# Designing an antibody Fv against a Gordonia Xre family protein

The surface covered by the binder ran from the target's N-terminal tail along its first helix, then across neighboring helices to an acidic stretch and the loop beyond it. The target was a putative Xre family DNA binding protein from Gordonia. All structures, and all reported gains and losses, were computational estimates rather than measurements.

Target sequence: MIDYDTREAAFRAEMTADERAESDARTKNIELQGHLAQVTYDARTRAGLTLADLAERIGEPVDFVEDIEDSGVTPTIELLDRIARACGERLTFTFTAA

Starting Fv: VH: EVKLEESGGGLVQPGGSMKLSCVASGFSSGRYLMNWVRQSPEKGLEWVAEIGFFFPDIVTYYAESVKGRFTISSDKSKRSVYLQMNNLRAEDTGIYFCSLSTKGSDYWGQGTLVTVSS VL: QAVVTQESALTTSPGETVTLTCRSSTGALGEHSSFNWVQEKPDHLFTGLIGGTTNRLPGVPARFSGSLIGDKAALTITGAQTDDEAIYFCALTAATSDVFGGGTKLTVL

Here is the predicted structure of the unmutated complex.
């Protein structure tokens, strides 16, 4: 087994303080970004679309769709709705107890 | 449920090349590692290569035995990781497993057999 | 250059406590290093058990525990079960590398 926490700690230790601060700022929502990335990827692949196909349908650059699916951004609810419609789906969501 | 599926193994001559693939599904973490680990009767389990997705950074690491011959890469649009193996040797023979590690989780594929023989 | 050493085989009985050990030729565990444990069952079924030397992964039965005693890692199975019969690999994760031990074949009779 390769331990994620051990490797991540070693990678982080190579950063300067400024690099850590930038990384922390960019990743403060990384778990949500990862979830939404997977939701987007699953919708796109169910619809049989390439990244370029989805980008064209939602009116965004291909690099931006890549960033969504790479966990690099937090999409707005409006953007998620456009993604769902482009994939022939409907956006719904609920809050559940933690 | 996270699932990993390796493919691309087979028979290859010494000095030849081969590309392995691993497709991940059901996965929802923004930061994770993917690794290739091989198993043979002679050497047991041996770590081969790693690609770390530490957004925004992507880092790679290699075992000394494969440096310069093997390249790990990814295509996240297909949720895939690849292992390009060049200048293959008999000692590279084994079952190659893809693994995925996140904070608090560890997943393994079923393996793909690579046989390097004349 | 590290070599990770494990017992080649151990035998236990259902209900007994058994401890598997693992050590590195490089001695005590350094900064940004950990011993980790994975179970292999027939047909190459690998399951991660312990990460970060002591951290049981989610879904792993509570009878499995990891510890560090001096320069040795230990995997303890408290109340072994017949389906715990498997090969157990220890791995040393370092900053940029991993090294697996030879594995311990655990027989439960």
């Amino acid at each position: 087994m390769i331990d994620y926490d051990t490797r991540e700690a070693a990678f982080r230790a190579e950063m300067t303080a400024d690099e850590r601060a930038e990384s922390d700022a960019r990743t403060k929502n990384i778990e949500l970004q990862g979830h939404l990335a997977q939701v987007t990827y699953d919708a796109r692949t169910r619809a049989g679309l390439t990244l370029a196909d989805l980008a064209e349908r939602i009116g965004e650059p291909v690099d931006f769709v890549e960033d969504i699916e790479d966990s690099g951004v937090t999409p707005t609810i409006e953007l998620l709705d456009r993604i769902a419609r482009a994939c022939g789906e409907r956006l719904t969501f609920t809050f559940t107890a933690a | 449920e996270v699932k990993l599926e390796e493919s691309g193994g087979g028979l290859v001559q010494p000095g030849g090349s081969m590309k392995l693939s691993c497709v991940a599904s059901g996965f929802s973490s923004g930061r994770y590692l993917m690794n290739w680990v091989r198993q043979s009767p002679e050497k047991g389990l041996e770590w081969v290569a790693e690609i770390g997705f530490f957004f925004p950074d992507i880092v790679t690491y290699y075992a000394e035995s494969v440096k310069g011959r093997f390249t790990i890469s990814s295509d996240k649009s297909k949720r895939s990781v690849y292992l390009q193996m060049n200048n293959l040797r008999a000692e590279d023979t084994g079952i190659y497993f893809c693994s995925l590690s996140t904070k608090g989780s560890d997943y393994w594929g079923q393996g793909t057999l690579v046989t390097v023989s004349s | 250059q590290a070599v990770v050493t494990q017992e080649s085989a151990l035998t236990t009985s259902p209900g007994e406590t058994v401890t598997l050990t693992c050590r590195s030729s490089t001695g005590a565990l350094g900064e940004h290093s950990s011993f980790n444990w994975v179970q292999e069952k027939p047909d190459h079924l690998f399951t991660g058990l312990i990460g970060g030397t002591t951290n049981r992964l989610p879904g792993v039965p509570a009878r499995f525990s990891g510890s560090l005693i001096g320069d040795k890692a230990a995997l303890t199975i408290t109340g072994a079960q017949t389906d715990d019969e498997a090969i157990y690999f220890c791995a040393l994760t370092a900053a940029t590398s991993d090294v697996f031990g030879g594995g311990t074949k655990l027989t439960v009779l």

Numbering is sequential along each chain, and binder residues are labeled heavy or light. Each mutant was compared with the baseline, the best design up to that point.

## 1. CDR-H2 and CDR-L1

Modeling suggested that, upon heavy F54Y, heavy F55G and light H32F, the binder lost much of its affinity. Heavy F55 had lain against target R26, I30 and G72, whereas glycine only grazed the surface. Both other replacements kept most or all of their contacts, making the missing ring the likeliest cause. The starting design remained the baseline.

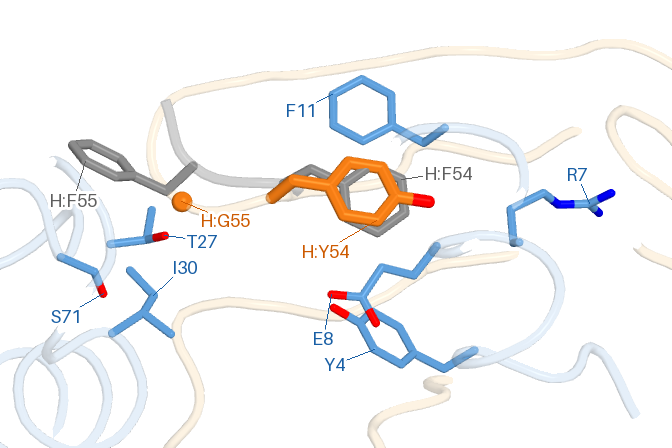
Heavy F54Y and F55G near target Y4, E8, F11 and I30, with old side chains gray, new ones orange and target residues blue. Throughout, dashed lines are the polar contacts of just the one model drawn; the description keeps to bonds found in a majority of the models.

## 2. CDR-H1, CDR-H2 and CDR-L1

What heavy L33F, heavy D57M and light H32F did to predicted binding was strengthen it. Each kept its target partners: Y4 and R7 for heavy 33, F11 for heavy 57, and A9, A10 and A13 for light 32. Larger or less polar side chains plausibly suited these partly hydrophobic patches, though none could be credited individually. This mutant became the baseline.

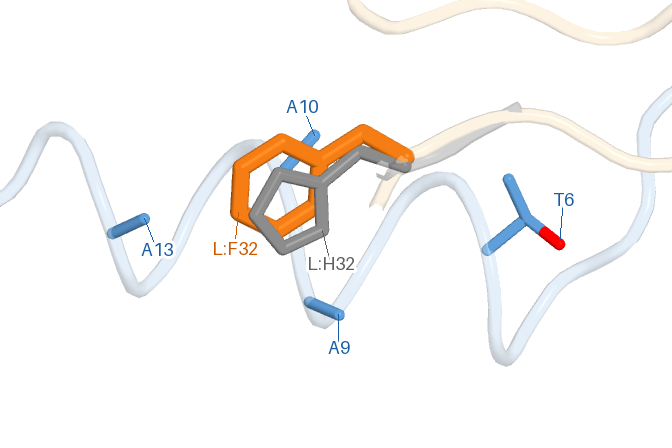
Light H32F beside target T6, A9, A10 and A13.

## 3. Light framework and CDR-L3

Bearing light G51Q, T93L and D98M, the binder was predicted to bind less strongly. Light Q51 added a hydrogen bond to the backbone of target I2. However, light T93 and D98 had hydrogen-bonded to the tail's backbone, which leucine and methionine side chains cannot do. Leaving those backbone groups unpaired may have been costly, and the mutations were dropped.

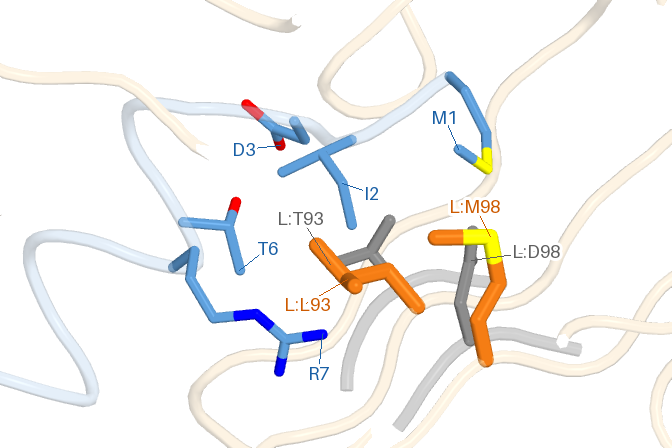
Light T93L and D98M with target M1, I2, D3, T6 and R7.

## 4. CDR-H2 and CDR-L3

Heavy F54K and light A91V modified the binder, and its computed affinity fell sharply. Heavy K54 formed a salt bridge with target E8 but lost the ring's contact with Y4, while light 91 still only brushed target M1. An ion pair was apparently a poor exchange for aromatic packing. The baseline stood.

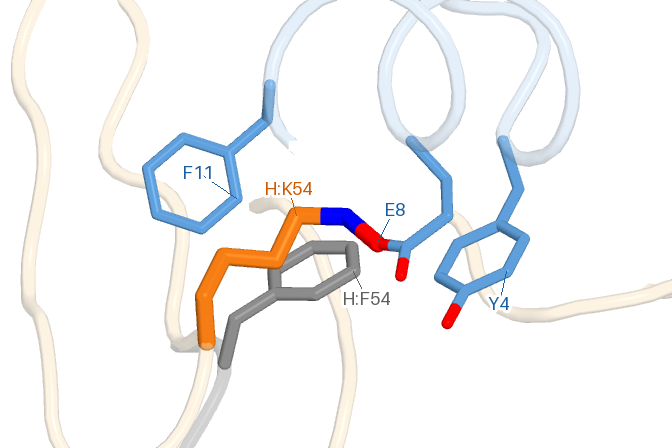
Heavy F54K among target Y4, E8 and F11.

## 5. CDR-H1 and CDR-L1

Modeling suggested that, with heavy Y32F and light S34D, the binder lost affinity. Heavy 32 had little contact either way. Light D34 preserved the serine's hydrogen bond to target T6 but put a negative charge near target D3, a probable source of repulsion. Neither mutation was kept.

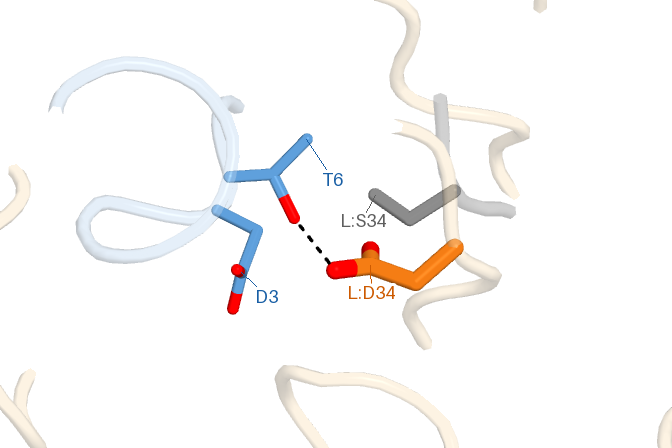
Light S34D near target D3 and T6.

## 6. CDR-H1 and CDR-H2

The effect of heavy F27D and F54Y was to strengthen predicted binding. Heavy F27 had scarcely reached target Q38; aspartate rested against it and hydrogen-bonded to target H35. Heavy Y54 stayed on target F11 and added hydrogen bonds to E8 and R12, so either mutation could have helped. Both entered the baseline, which suggested that F54Y had not been the main liability in mutant 1.

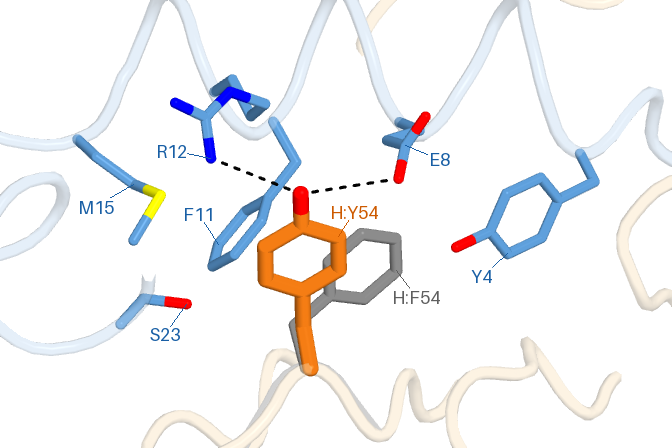
Heavy F54Y with target Y4, E8, F11, R12 and M15.

## 7. CDR-H2

Bearing heavy F55W and V59T, the binder was expected to bind less tightly. In the baseline, heavy F55 sat among target R26, T27, D67, D70 and G72, with its backbone bonded to S23. Tryptophan lost the S23, T27 and D67 interactions, perhaps because it fitted poorly. Heavy T59 still met target F11, though with a more polar side chain. The baseline was unchanged.

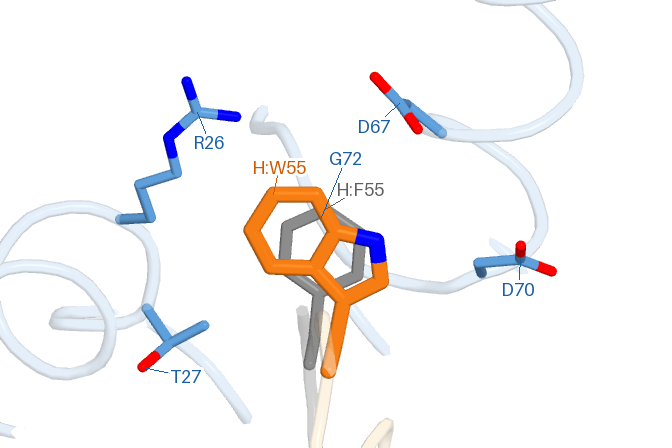
Heavy F55W amid target R26, T27, D67, D70 and G72.

## 8. CDR-H2 and CDR-H3

Through heavy F55H and S101F, the binder's modeled affinity fell. Heavy H55 made new hydrogen bonds to target R26, D67 and the D70 backbone. Heavy F101 spread over target M1 to Y4 but gave up the serine's bond to the I2 backbone. That loss, or the cost of stripping water from histidine, may have outweighed the additions. Both mutations were discarded.

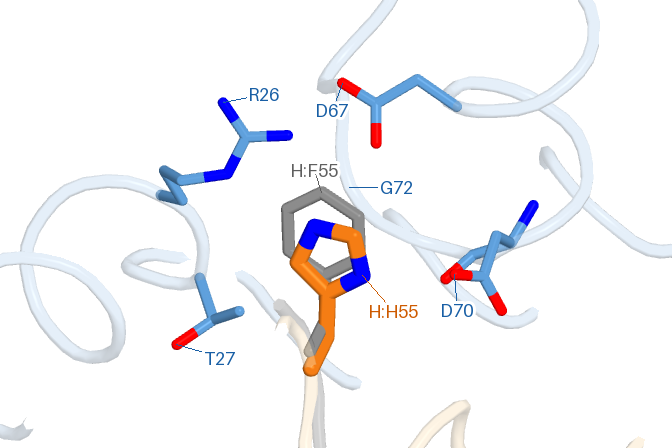
Heavy F55H facing target R26, T27, D67, D70 and G72.

## 9. CDR-H1 and CDR-H2

Modeling suggested that, upon heavy S29I, Y54V and F55L, the binder lost a great deal of affinity. Heavy V54 kept only target F11, and heavy L55 no longer reached target T27, D67 or D70. Heavy 29 stayed peripheral. Hydrophobicity without the rings' shape and reach seemed insufficient, and the baseline was retained.

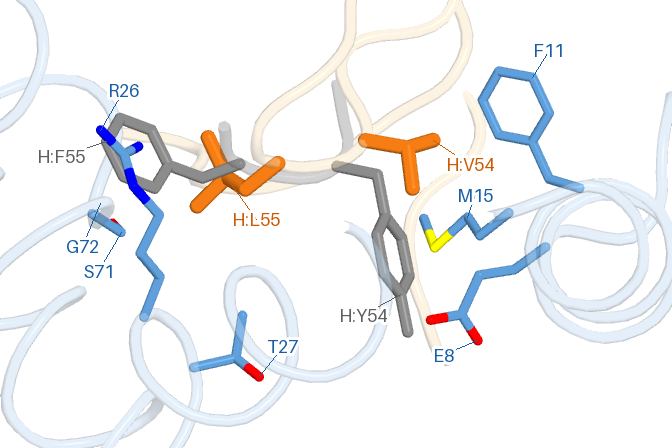
Heavy Y54V and F55L with target E8, F11, R26, T27 and G72.

## 10. Light framework and CDR-L3

What light G51R, T96W and S97E did to computed binding was weaken it. Light R51 gained salt bridges to target D3 and D5, and light W96 lay along the first helix. Light E97, however, lost the backbone hydrogen bond that serine had made to target R7, possibly reflecting a disturbed loop. None was carried forward.

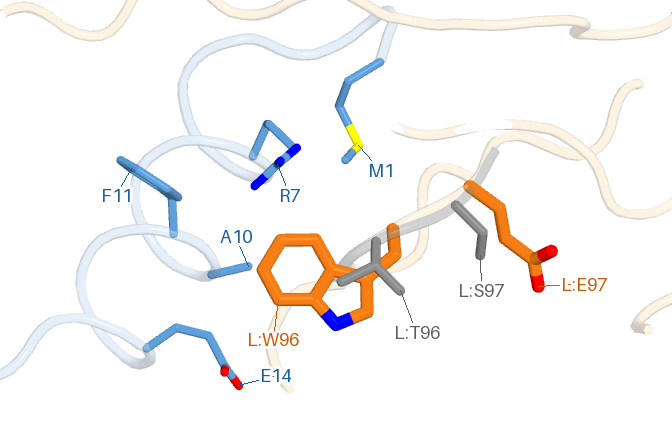
Light T96W and S97E by target R7, A10, F11 and E14.

## 11. CDR-H1, CDR-L1 and CDR-L3

Bearing heavy S28F, light N36S and light A94R, the binder was predicted to bind more strongly. Heavy F28 hardly met the target, light S36 loosened a contact with target M1, and light R94 kept the same backbone bond to target R7. These contacts did not explain the gain, although elsewhere heavy F33 now reached target I2 and heavy Y54 reached M15. This mutant became the baseline.

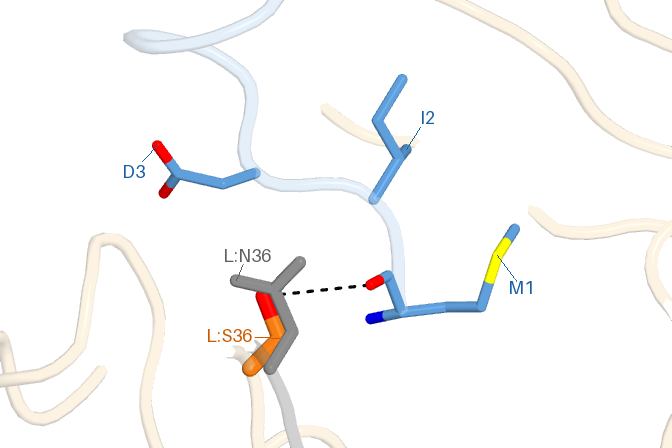
Light N36S near target M1, I2 and D3.

## 12. CDR-H1, CDR-H2 and CDR-L3

With heavy R31K, heavy F55G and light T96K, the binder's predicted affinity fell steeply. Heavy K31 kept the salt bridge to target E8 but lost arginine's hydrogen bond to T27. Light K96 paired with target E14, which apparently could not offset the nearly vacated site at heavy 55. The baseline held.

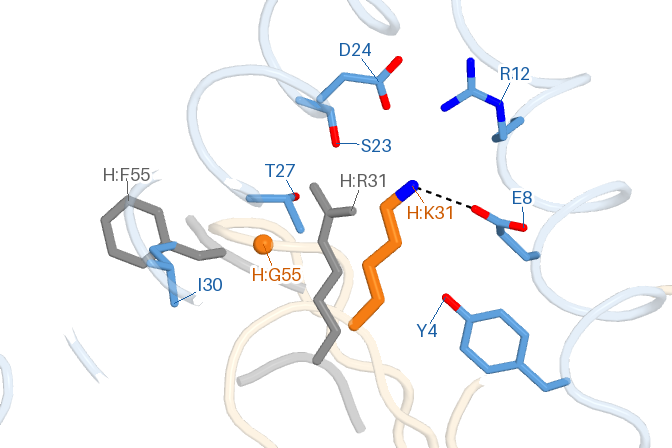
Heavy R31K and F55G with target Y4, E8, R12, T27 and I30.

## 13. CDR-H1 and CDR-H2

Modeling suggested that, upon heavy G30N and F55G, the binder suffered a large loss of affinity. Heavy N30 added packing against target I30 and a bond to the S71 backbone, but heavy G55 made no lasting contact. The absent phenyl ring was again the common suspect, and the mutant was set aside.

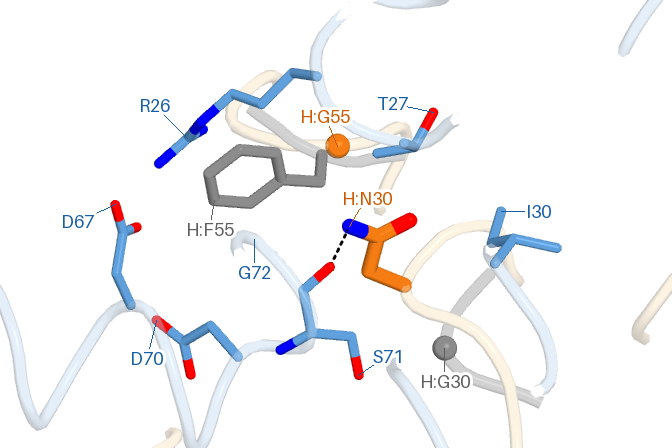
Heavy G30N and F55G near target R26, I30, D70, S71 and G72.

## 14. CDR-H1, CDR-H2 and CDR-L3

The effect of heavy F33E, heavy F55T and light R94Q was to weaken predicted binding greatly. Heavy E33 lost target I2, and heavy T55 retained only target R26 and T27. Light Q94 kept its backbone bond to target R7, so the two lost rings were the more plausible cause. The baseline stayed.

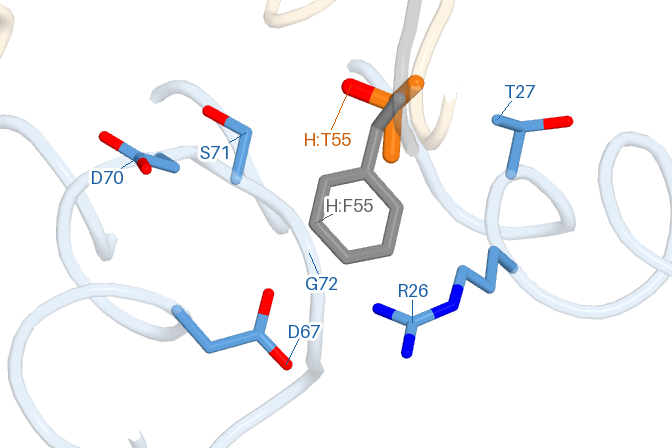
Heavy F55T with target R26, T27, D67, D70 and G72.

## 15. CDR-H1 and CDR-L3

Bearing heavy G30T and light S97K, the binder bound less strongly in the model. Heavy T30 gained a hydrogen bond to target S71, but light K97 let go of target R7. The links from heavy D27 to target H35 and heavy R31 to target E8 also vanished, hinting that CDR-H1 had shifted. Neither mutation was adopted.

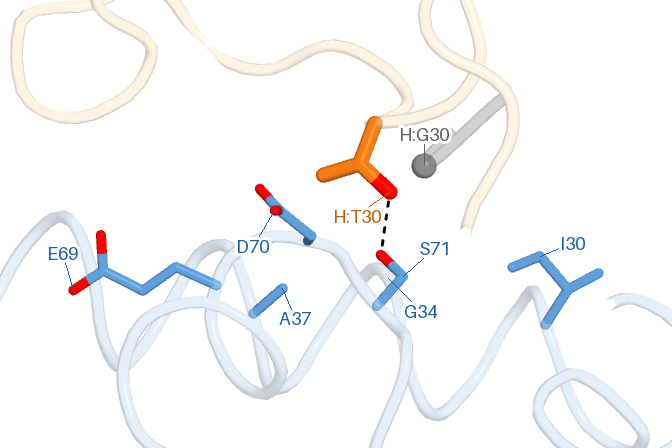
Heavy G30T beside target I30, G34, D70 and S71.

## 16. CDR-H1 and CDR-L1

Heavy G26N, heavy D27Y and light S33T were introduced, and computed affinity fell. Heavy 26 and light 33 had little contact before or after. Heavy Y27 lost aspartate's bond to target H35 and, like the original phenylalanine, only skimmed Q38. This polar spot seemed to prefer the short acidic side chain, which the baseline kept.

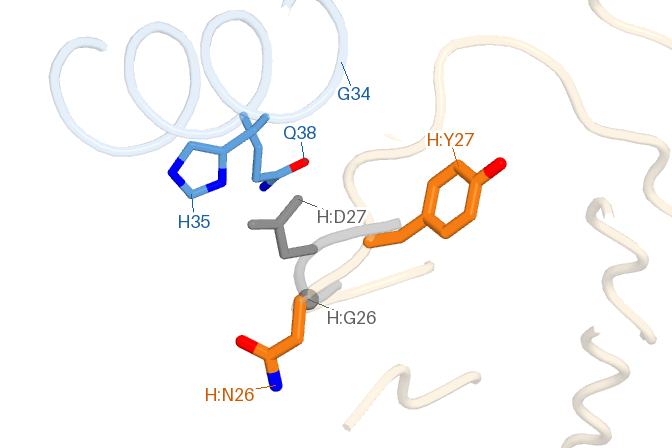
Heavy G26N and D27Y near target G34, H35 and Q38.

## 17. CDR-H2 and CDR-H3

Modeling suggested that, upon heavy F55Q, M57N and S99F, the binder lost substantial affinity. Heavy Q55 bonded to the backbone of target D70 but left R26, D67 and G72, while heavy N57 lost target E19. Heavy F99 reached target I2 as heavy F33 lost it. Polar replacements in CDR-H2 probably sacrificed useful packing, and the baseline was kept.

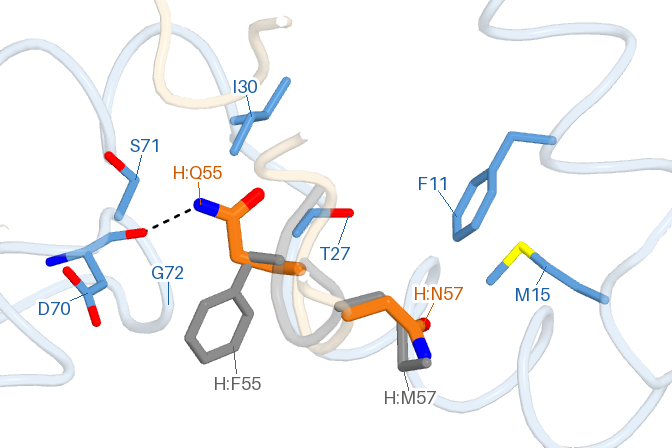
Heavy F55Q and M57N with target F11, T27, D70, S71 and G72.

## What this target wants from a binder

The best design was mutant 11, predicted to bind far more strongly than the start, with a confidently modeled interface. It carried heavy F27D, S28F, L33F, F54Y and D57M, and light H32F, N36S and A94R.

Final Fv: VH: EVKLEESGGGLVQPGGSMKLSCVASGDFSGRYFMNWVRQSPEKGLEWVAEIGFYFPMIVTYYAESVKGRFTISSDKSKRSVYLQMNNLRAEDTGIYFCSLSTKGSDYWGQGTLVTVSS VL: QAVVTQESALTTSPGETVTLTCRSSTGALGEFSSFSWVQEKPDHLFTGLIGGTTNRLPGVPARFSGSLIGDKAALTITGAQTDDEAIYFCALTRATSDVFGGGTKLTVL

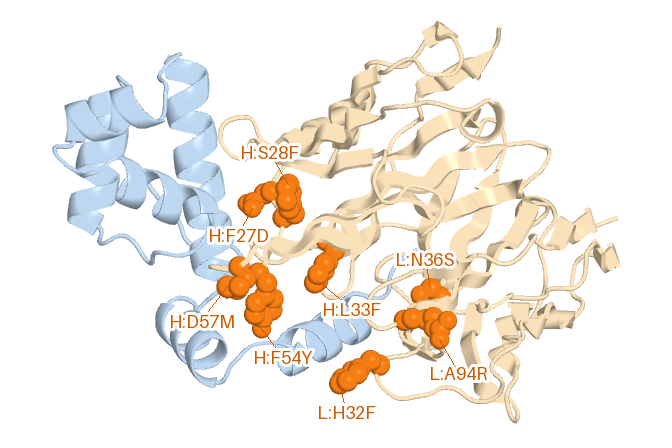
The final complex, with the target pale blue, the binder pale orange and side chains that differ from the start as orange spheres.

The predictions favored rings in CDR-H2: tyrosine at heavy 54 against target E8, F11 and R12, and phenylalanine at heavy 55 between target R26 and G72. Every mutant that replaced heavy F55 fared worse, although each also carried other mutations. Along the first helix, the favored combination had phenylalanine at heavy 33 and light 32 and methionine at heavy 57.

Polar sites appeared to need well-placed partners: aspartate at heavy 27 for target H35, serine at heavy 101 and threonine at light 93 for the tail's backbone, and serine at light 97, whose backbone engaged target R7. Salt bridges from heavy R31, E50, K76 and K103 to target E8, R7, D70 and D5, respectively, were present in both the starting and final designs.

The predictions argued against shrinking the CDR-H2 rings, placing an acid at light 34 beside target D3, putting a charge at light 97, and trading hydrogen bonds to the tail for hydrophobic bulk.